The target was an IS110 family transposase from Betaproteobacteria.

Target sequence: MADLLEGALPLNLVAIDVARYSNAVVVELSDGKRQRFRMTNNASDFDRLLSYLQALPGNCRVALEPTGDYHRPLAHRLLTAGHEVVSINSVAQARYREAMFNSWDKNDPKDAQVILEMLRRGTYQRYVDPQIAGHHDLQELAKTYLTLSRFHVQQEV

Starting binder sequence: NNPYRIELNESEEELIDMIHEMYARQGIMVVLNDEEIALLVEYHRREGLSPAEVVRIVREQGLDAFLAYLRRLRQ

Modelled complex:
């Protein structure tokens, strides 16, 4: 086969540890190689992230842990760009962190790397924004744009 | 590949985070792979320099130039 079969396109795994001002990102490329960087929670770095992902061959599955509201603008940009976004449960992440380092010295939390391992093992769920899900769980497919949220600034959500 | 191939202690994580943050303040999103992280961490360990001291060198010399220098030292 000269190229990948349709439906067997390479898959890149993107783990994002979301925080208030900046996010740690670990990427496992489809060939198993890893890259890491940090990005700020602003429109400029969202654009840079999207450009980086677009340059990767194949599809991206992006995992993040919903943390208050900090993740919502990033998640919105990823979904609008057509990437698959999955959600990491915080309790499950804490158990993975303990399990991953319990057989070692308990010395190093690796939040984005824990998320990456959960992404590799399929321990995640579909990302749903609860402030929008009650209106339509497929908001980008519903031509209705109005969010139920308390803010009307789209770049913040 | 090692599933945990980026296993850094606290000062080593601080070093990498400080490099990322230094460039982020300039509007530059730096992407580091495992080899580049290893070079920086090995220098930090070998020279006994603090994360801040290594970051200062990186800022003064430029990341790409410094990584090239570190690769030469490995030989």
């Amino acid at each position: 086969m000269a190229d990948l079969l349709e439906g067997a396109l390479p898959l890149n795994l993107v783990a994002i540890d979301v925080a208030r001002y900046s996010n740690a990102v670990v990427v496992e490329l489809s060939d198993g190689k890893r890259q890491r960087f940090r990005m700020t929670n602003n429109a400029s770095d969202f654009d840079r992230l999207l450009s980086y992902l677009q340059a990767l061959p194949g599809n991206c599955r992006v995992a993040l842990e919903p943390t208050g509201d900090y993740h919502r603008p990033l998640a919105h940009r990823l979904l609008t760009a057509g990437h698959e976004v999955v959600s990491i449960n915080s309790v499950a992440q804490a158990r993975y962190r303990e399990a991953m380092f319990n057989s070692w010295d308990k010395n190093d939390p690796k939040d984005a790397q824990v998320i990456l391992e959960m992404l590799r093992r399929g321990t995640y769920q579909r990302y749903v924004d609860p402030q929008i899900a009650g209106h339509h769980d497929l908001q980008e497919l519903a031509k209705t744009y109005l969010t139920l949220s308390r803010f009307h600034v789209q770049q913040e959500v | 590949n090692n599933p945990y191939r980026i296993e850094l202690n606290e000062s080593e994580e601080e070093l990498i985070d400080m490099i990322h943050e230094m460039y982020a303040r300039q509007g530059i999103m730096v992407v580091l792979n495992d080899e580049e992280i290893a070079l920086l961490v090995e220098y930090h360990r070998r020279e006994g320099l603090s994360p801040a001291e290594v970051v200062r060198i990186v800022r003064e010399q430029g990341l790409d130039a410094f990584l090239a220098y570190l690769r030469r030292l490995r030989q």

All structures and effects on binding described here were computed rather than measured.

## Variant 1: I6K+L8T

We began with two binder loop residues, I6 and L8, which only grazed the target's Q113 and R36, respectively. With I6K+L8T, the design ranked about level with the parent sequence, meaning the best design so far, and was not kept. Neither new side chain held a contact, suggesting that the old hydrophobic ones had contributed little.

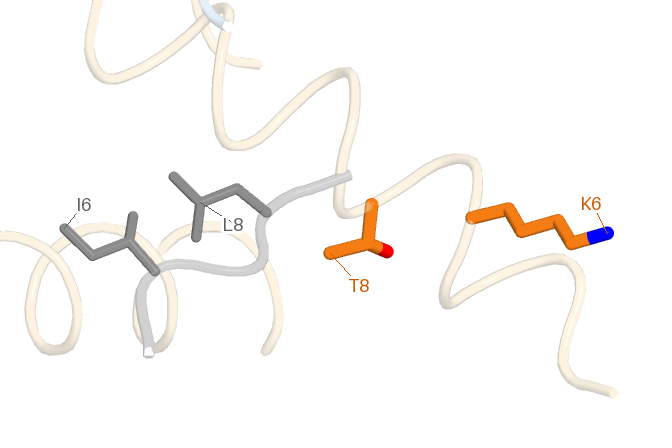
I6K+L8T, with old side chains in gray and new ones in orange; target residues, blue when shown, are too distant to appear. Dashes in these pictures mark polar contacts in a single prediction; the text follows the consensus of the predictions, so the two can differ.

## Variant 2: N1Y+E7D+H20R

Binder N1 had no regular partner and E7 brushed target K110, while H20, in the first helix, lay against target R36, F37 and R38. N1Y+E7D+H20R was a far poorer predicted binder. It had no reliable pose, perhaps because R20 brought positive charge between two target arginines, though that change was not tested alone.

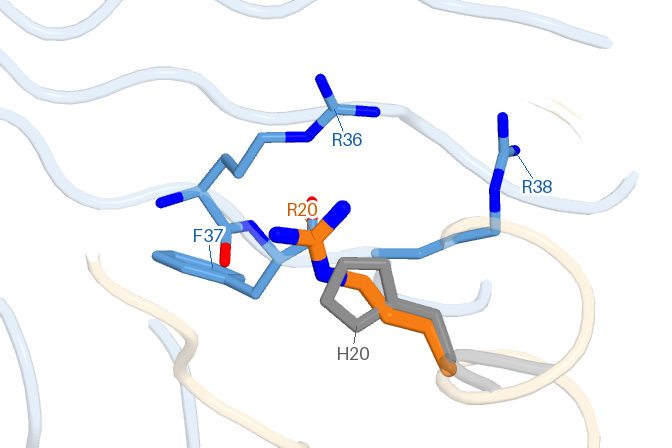
H20R beside target R36, F37 and R38.

## Variant 3: I6V

I6V shortened the loop residue that skimmed target Q113. The ranking hardly moved, and the parent sequence stayed. Valine made no lasting contact, again suggesting that position 6 mattered little.

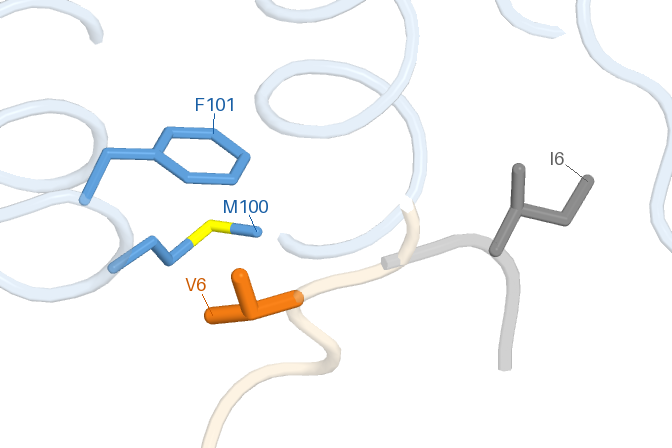
I6V with target M100 and F101.

## Variant 4: E13Y+H20K+V31L

E13Y+H20K+V31L altered three contacts: binder E13's salt bridge to target R36, H20's packing against target R36 through R38, and V31's against target Q35, F37 and Y52. The variant ranked far lower and could not be placed with confidence. A lost salt bridge, lysine near arginines or a crowded leucine could each have been responsible.

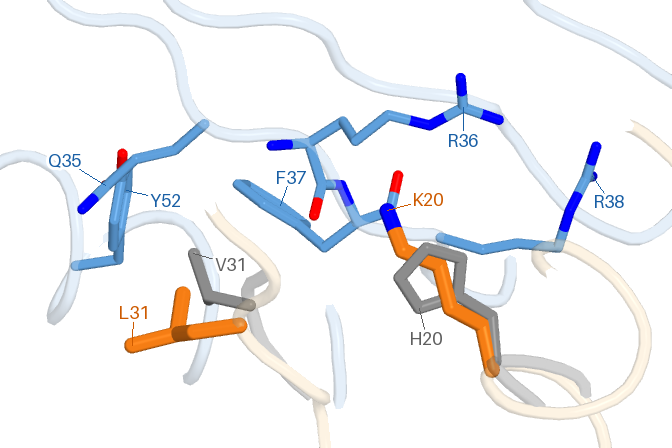
V31L and H20K with target Q35, R36, F37, R38 and Y52.

## Variant 5: A52E

A52E put an acid in the binder's third helix, where alanine had no consistent target contact. Predicted binding was essentially unchanged, and the change was dropped. Glutamate found no partner either, which probably explained the indifference.

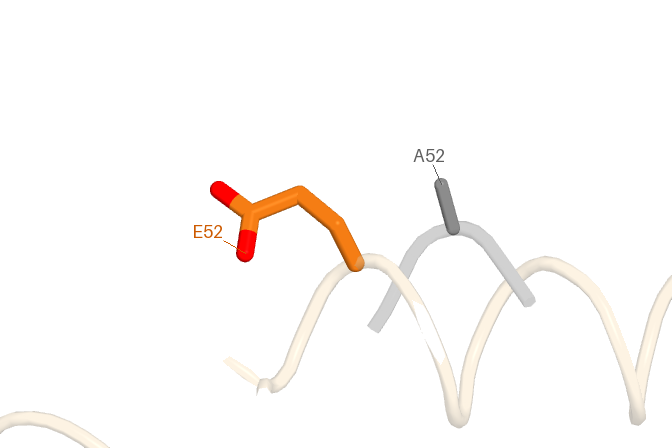
A52E, with no target residue near enough to draw.

## Variant 6: G27E+L32Q+D34Y

In the binder loop after the first helix, G27 and L32 made backbone hydrogen bonds to target R48 and R36, respectively; nearby D34 lightly touched target R34. G27E+L32Q+D34Y gave a much poorer predicted binder, with no dependable pose. Side chains can influence backbone shape, so the changes may have distorted this loop, but none could be singled out.

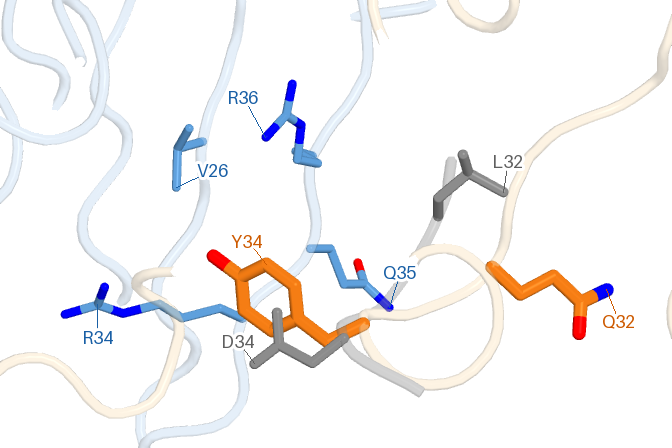
L32Q and D34Y near target V26, R34, Q35 and R36.

## Variant 7: E12D+E36Q

E12D+E36Q changed glutamates in the binder's first and second helices, neither in sustained contact with the target. This variant ranked higher and became the parent sequence. The new residues also stayed off the target, so the contacts did not explain the gain.

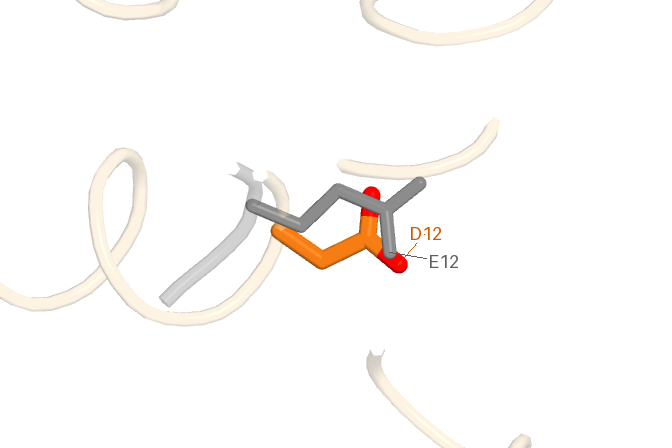
E12D, with no target residue within drawing distance.

## Variant 8: H20L

H20L replaced the binder histidine resting on target R36, F37 and R38. The result was a far better predicted binder, and it was carried forward. Leucine lay against the same three residues, and binder I16 now also met target R36. Arginine has a hydrocarbon stem beneath its charged tip, so two arginines and a phenylalanine can present a largely nonpolar patch. Leucine probably suited that surface better than polar histidine did.

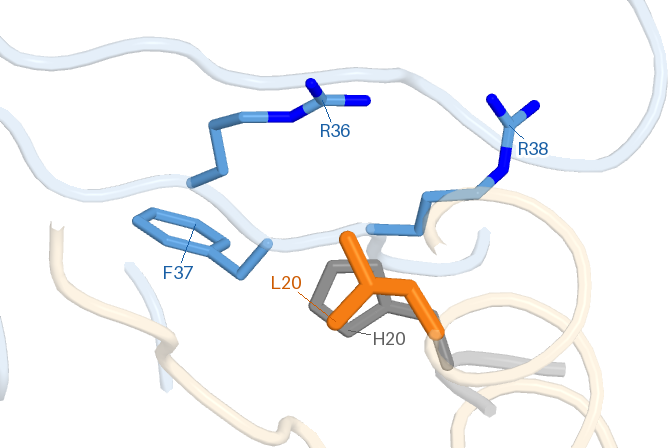
H20L against target R36, F37 and R38.

## Variant 9: G27S+E42F+L63I

G27S+E42F+L63I involved the loop glycine whose backbone bonded to target R48, plus residues of the binder's second and fourth helices that lacked stable target contacts. It ranked higher, and all three changes entered the parent sequence. S27 kept the backbone bond, while F42 and I63 gained no partners. The contacts left both the reason and the responsible change unclear.

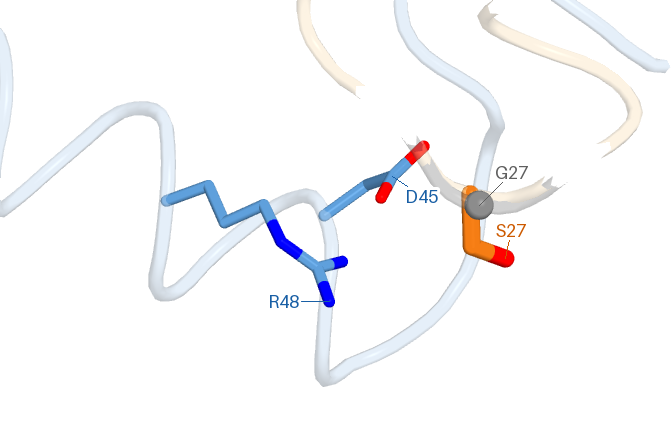
G27S with target D45 and R48.

## Variant 10: S27W+V31W

Binder S27 bonded to target R48, and V31 sat against target Q35, F37 and Y52. With S27W+V31W, the design ranked far below the parent sequence. No trustworthy pose emerged, plausibly because one or both tryptophans were too bulky for a loop lying so close to the target.

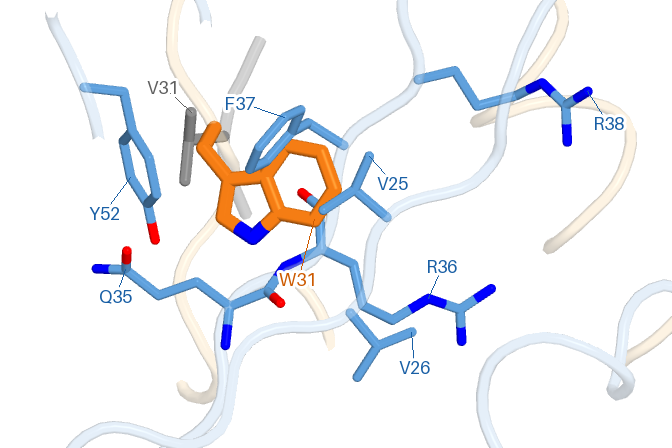
V31W amid target residues including Q35, F37 and Y52.

## Variant 11: R5D+L20M+M29R

Binder R5 hydrogen-bonded to the backbone of target G32 and leaned on target R34 despite their like charges. L20 covered the patch around target F37, and loop residue M29 touched target F37, R48 and Y52. R5D+L20M+M29R proved a far poorer predicted binder, without a reliable placement. Arginine on an aromatic surface beside target R48 was a plausible culprit, although the other changes could have contributed.

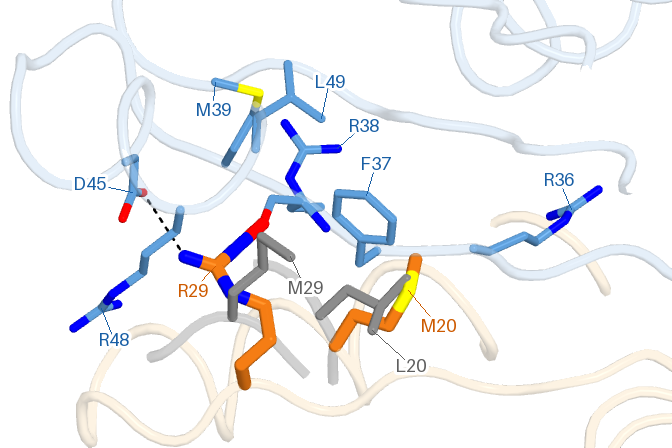
M29R and L20M with target residues including R36, F37, R38 and R48.

## Variant 12: R5E+E21Y+D34Y

R5E+E21Y+D34Y revisited binder R5, beside target G32 and R34, and binder D34, which grazed target K33 and R34. It also replaced E21, which hydrogen-bonded to target S22 and formed a salt bridge with target R38. The combination ranked much lower.

E5 retained only a faint touch on target R34. Y21 rested against target S22 and R38, and Y34 against target R34, Q35 and R36. The added packing apparently did not repay the lost polar bonds, and reversing the like charge at position 5 was not enough to compensate.

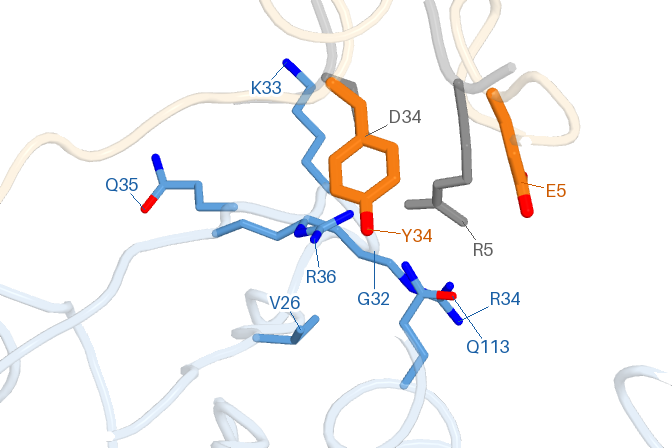
D34Y and R5E with target residues including G32, K33, R34, Q35 and R36.

## Variant 13: E13D

E13D shortened the first-helix acid that paired with target R36, lay against K110 and hydrogen-bonded to Q113. It ranked about the same, so glutamate stayed. Aspartate kept the salt bridge and added a backbone hydrogen bond with target R36, but lost target Q113 and sat near the like charge of target D108. Gains and losses may have cancelled.

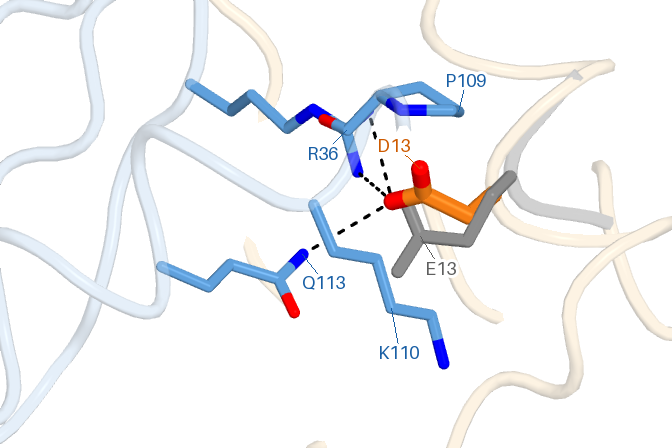
E13D with target R36, P109, K110 and Q113.

## Variant 14: I37W

I37W enlarged a residue of the binder's second helix that rested on target R36. This change alone made a far poorer predicted binder. No convincing pose remained, suggesting that the space occupied by isoleucine could not accommodate an indole ring.

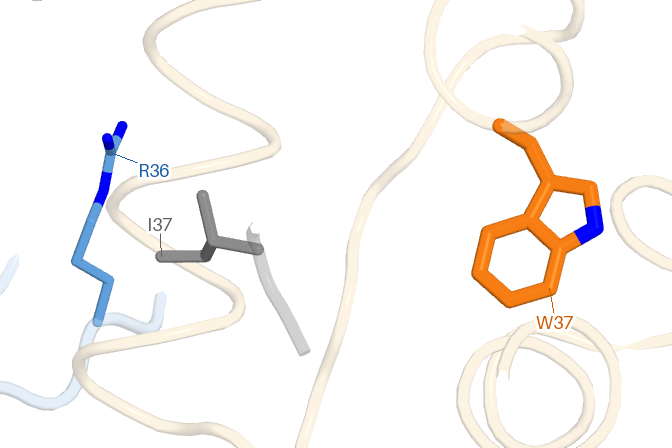
I37W beside target R36.

## Variant 15: R5K+L20Q

R5K+L20Q exchanged the binder arginine bonded to target G32 and the leucine covering target R36, F37 and R38. The pair ranked far lower. K5 lost the hydrogen bond while remaining near positive target R34. Q20 still touched target F37 and R38 and even bonded to the backbone of R36. The cost of burying a polar amide may have outweighed that bond, though the lysine could share the blame.

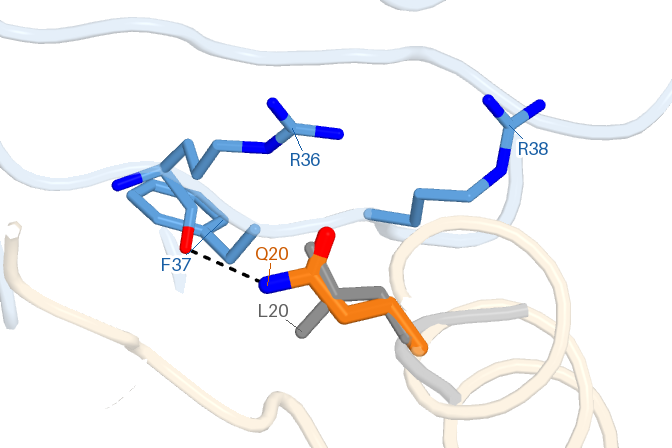
L20Q against target R36, F37 and R38.

## Variant 16: L8D+E21W+M29D

Binder L8 skimmed target R36 and K110, E21 bonded to target S22 and R38, and M29 lay across target F37, R48 and Y52. L8D+E21W+M29D was a much poorer predicted binder whose position on the target was uncertain. Burying a charge at position 29 or losing the E21 salt bridge might have explained the drop.

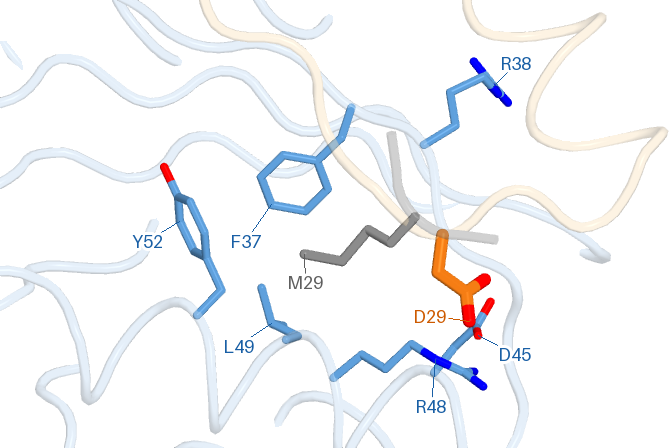
M29D with target residues including F37, D45, R48 and Y52.

## Variant 17: D17W

D17W replaced a first-helix aspartate that formed a salt bridge with target R38. The ranking held roughly steady, and the change was not adopted. Tryptophan spread across target A24, V26, R36, R38 and P109, hydrogen-bonding to the backbone of P109. That broader contact probably just offset losing the salt bridge and binder I16's contact with target R36.

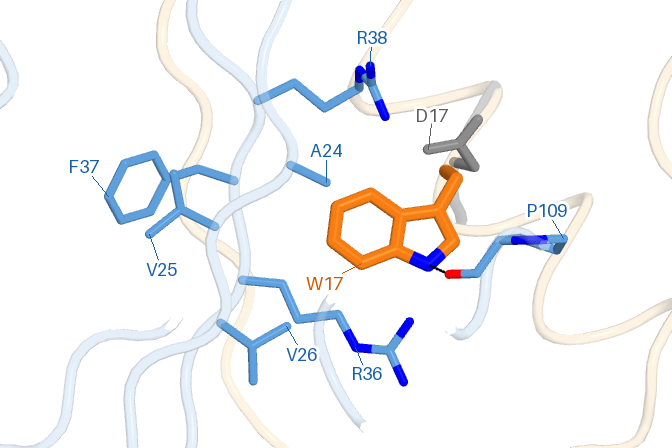
D17W among target residues including A24, V26, R36, R38 and P109.

## Variant 18: L32M

L32M changed the binder loop residue whose backbone paired with that of target R36. It was neither a clearly better nor a clearly poorer predicted binder, so leucine remained. Methionine preserved the hydrogen bond, presumably because a similar hydrophobic side chain left the backbone undisturbed.

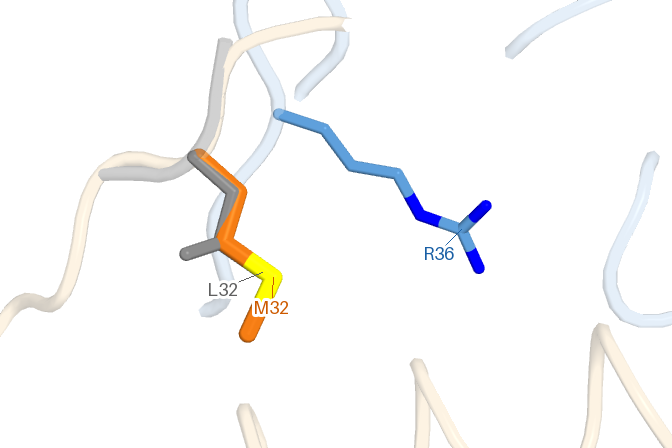
L32M beside target R36.

## The best design and its lessons

The best design was variant 9, carrying E12D+H20L+G27S+E36Q+E42F+L63I. It ranked far higher than the start, with a confidently predicted interface.

Final binder sequence: NNPYRIELNESDEELIDMILEMYARQSIMVVLNDEQIALLVFYHRREGLSPAEVVRIVREQGIDAFLAYLRRLRQ

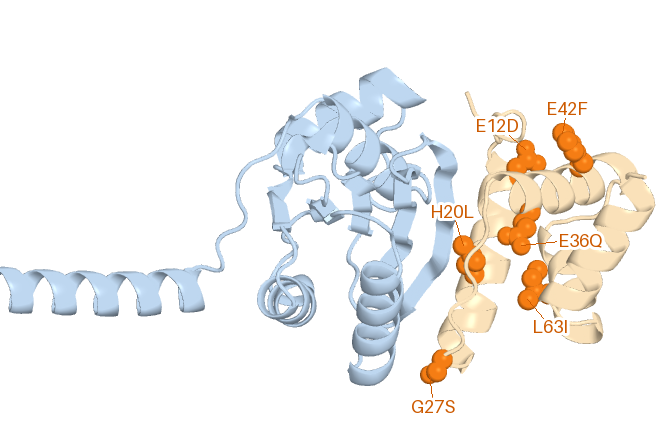
The final complex, with the target in pale blue, the binder in pale orange and side chains that differ from the start as orange spheres.

The predictions favored a binder that met the target's R36, F37 and R38 strand with nonpolar side chains flanked by acids. Leucine at binder position 20 was the only improvement traced to a single change. Binder I16, A24, M29, V31 and I37 supplied further hydrophobic packing, while E13, D17 and E21 paired with the two target arginines. There was some latitude, since position 13 accepted a shorter acid and position 17 accepted tryptophan.

The favored design also kept backbone hydrogen bonds at binder positions 27, with glycine or serine, and 32, with leucine or methionine, along with R5's bond to target G32. The predictions argued directly against tryptophan at binder position 37. On the weaker evidence of combined changes, they also discouraged positive or polar residues at 20, charge at 29, extra bulk at 27 and 31, and giving up the polar bonds of R5 and E21.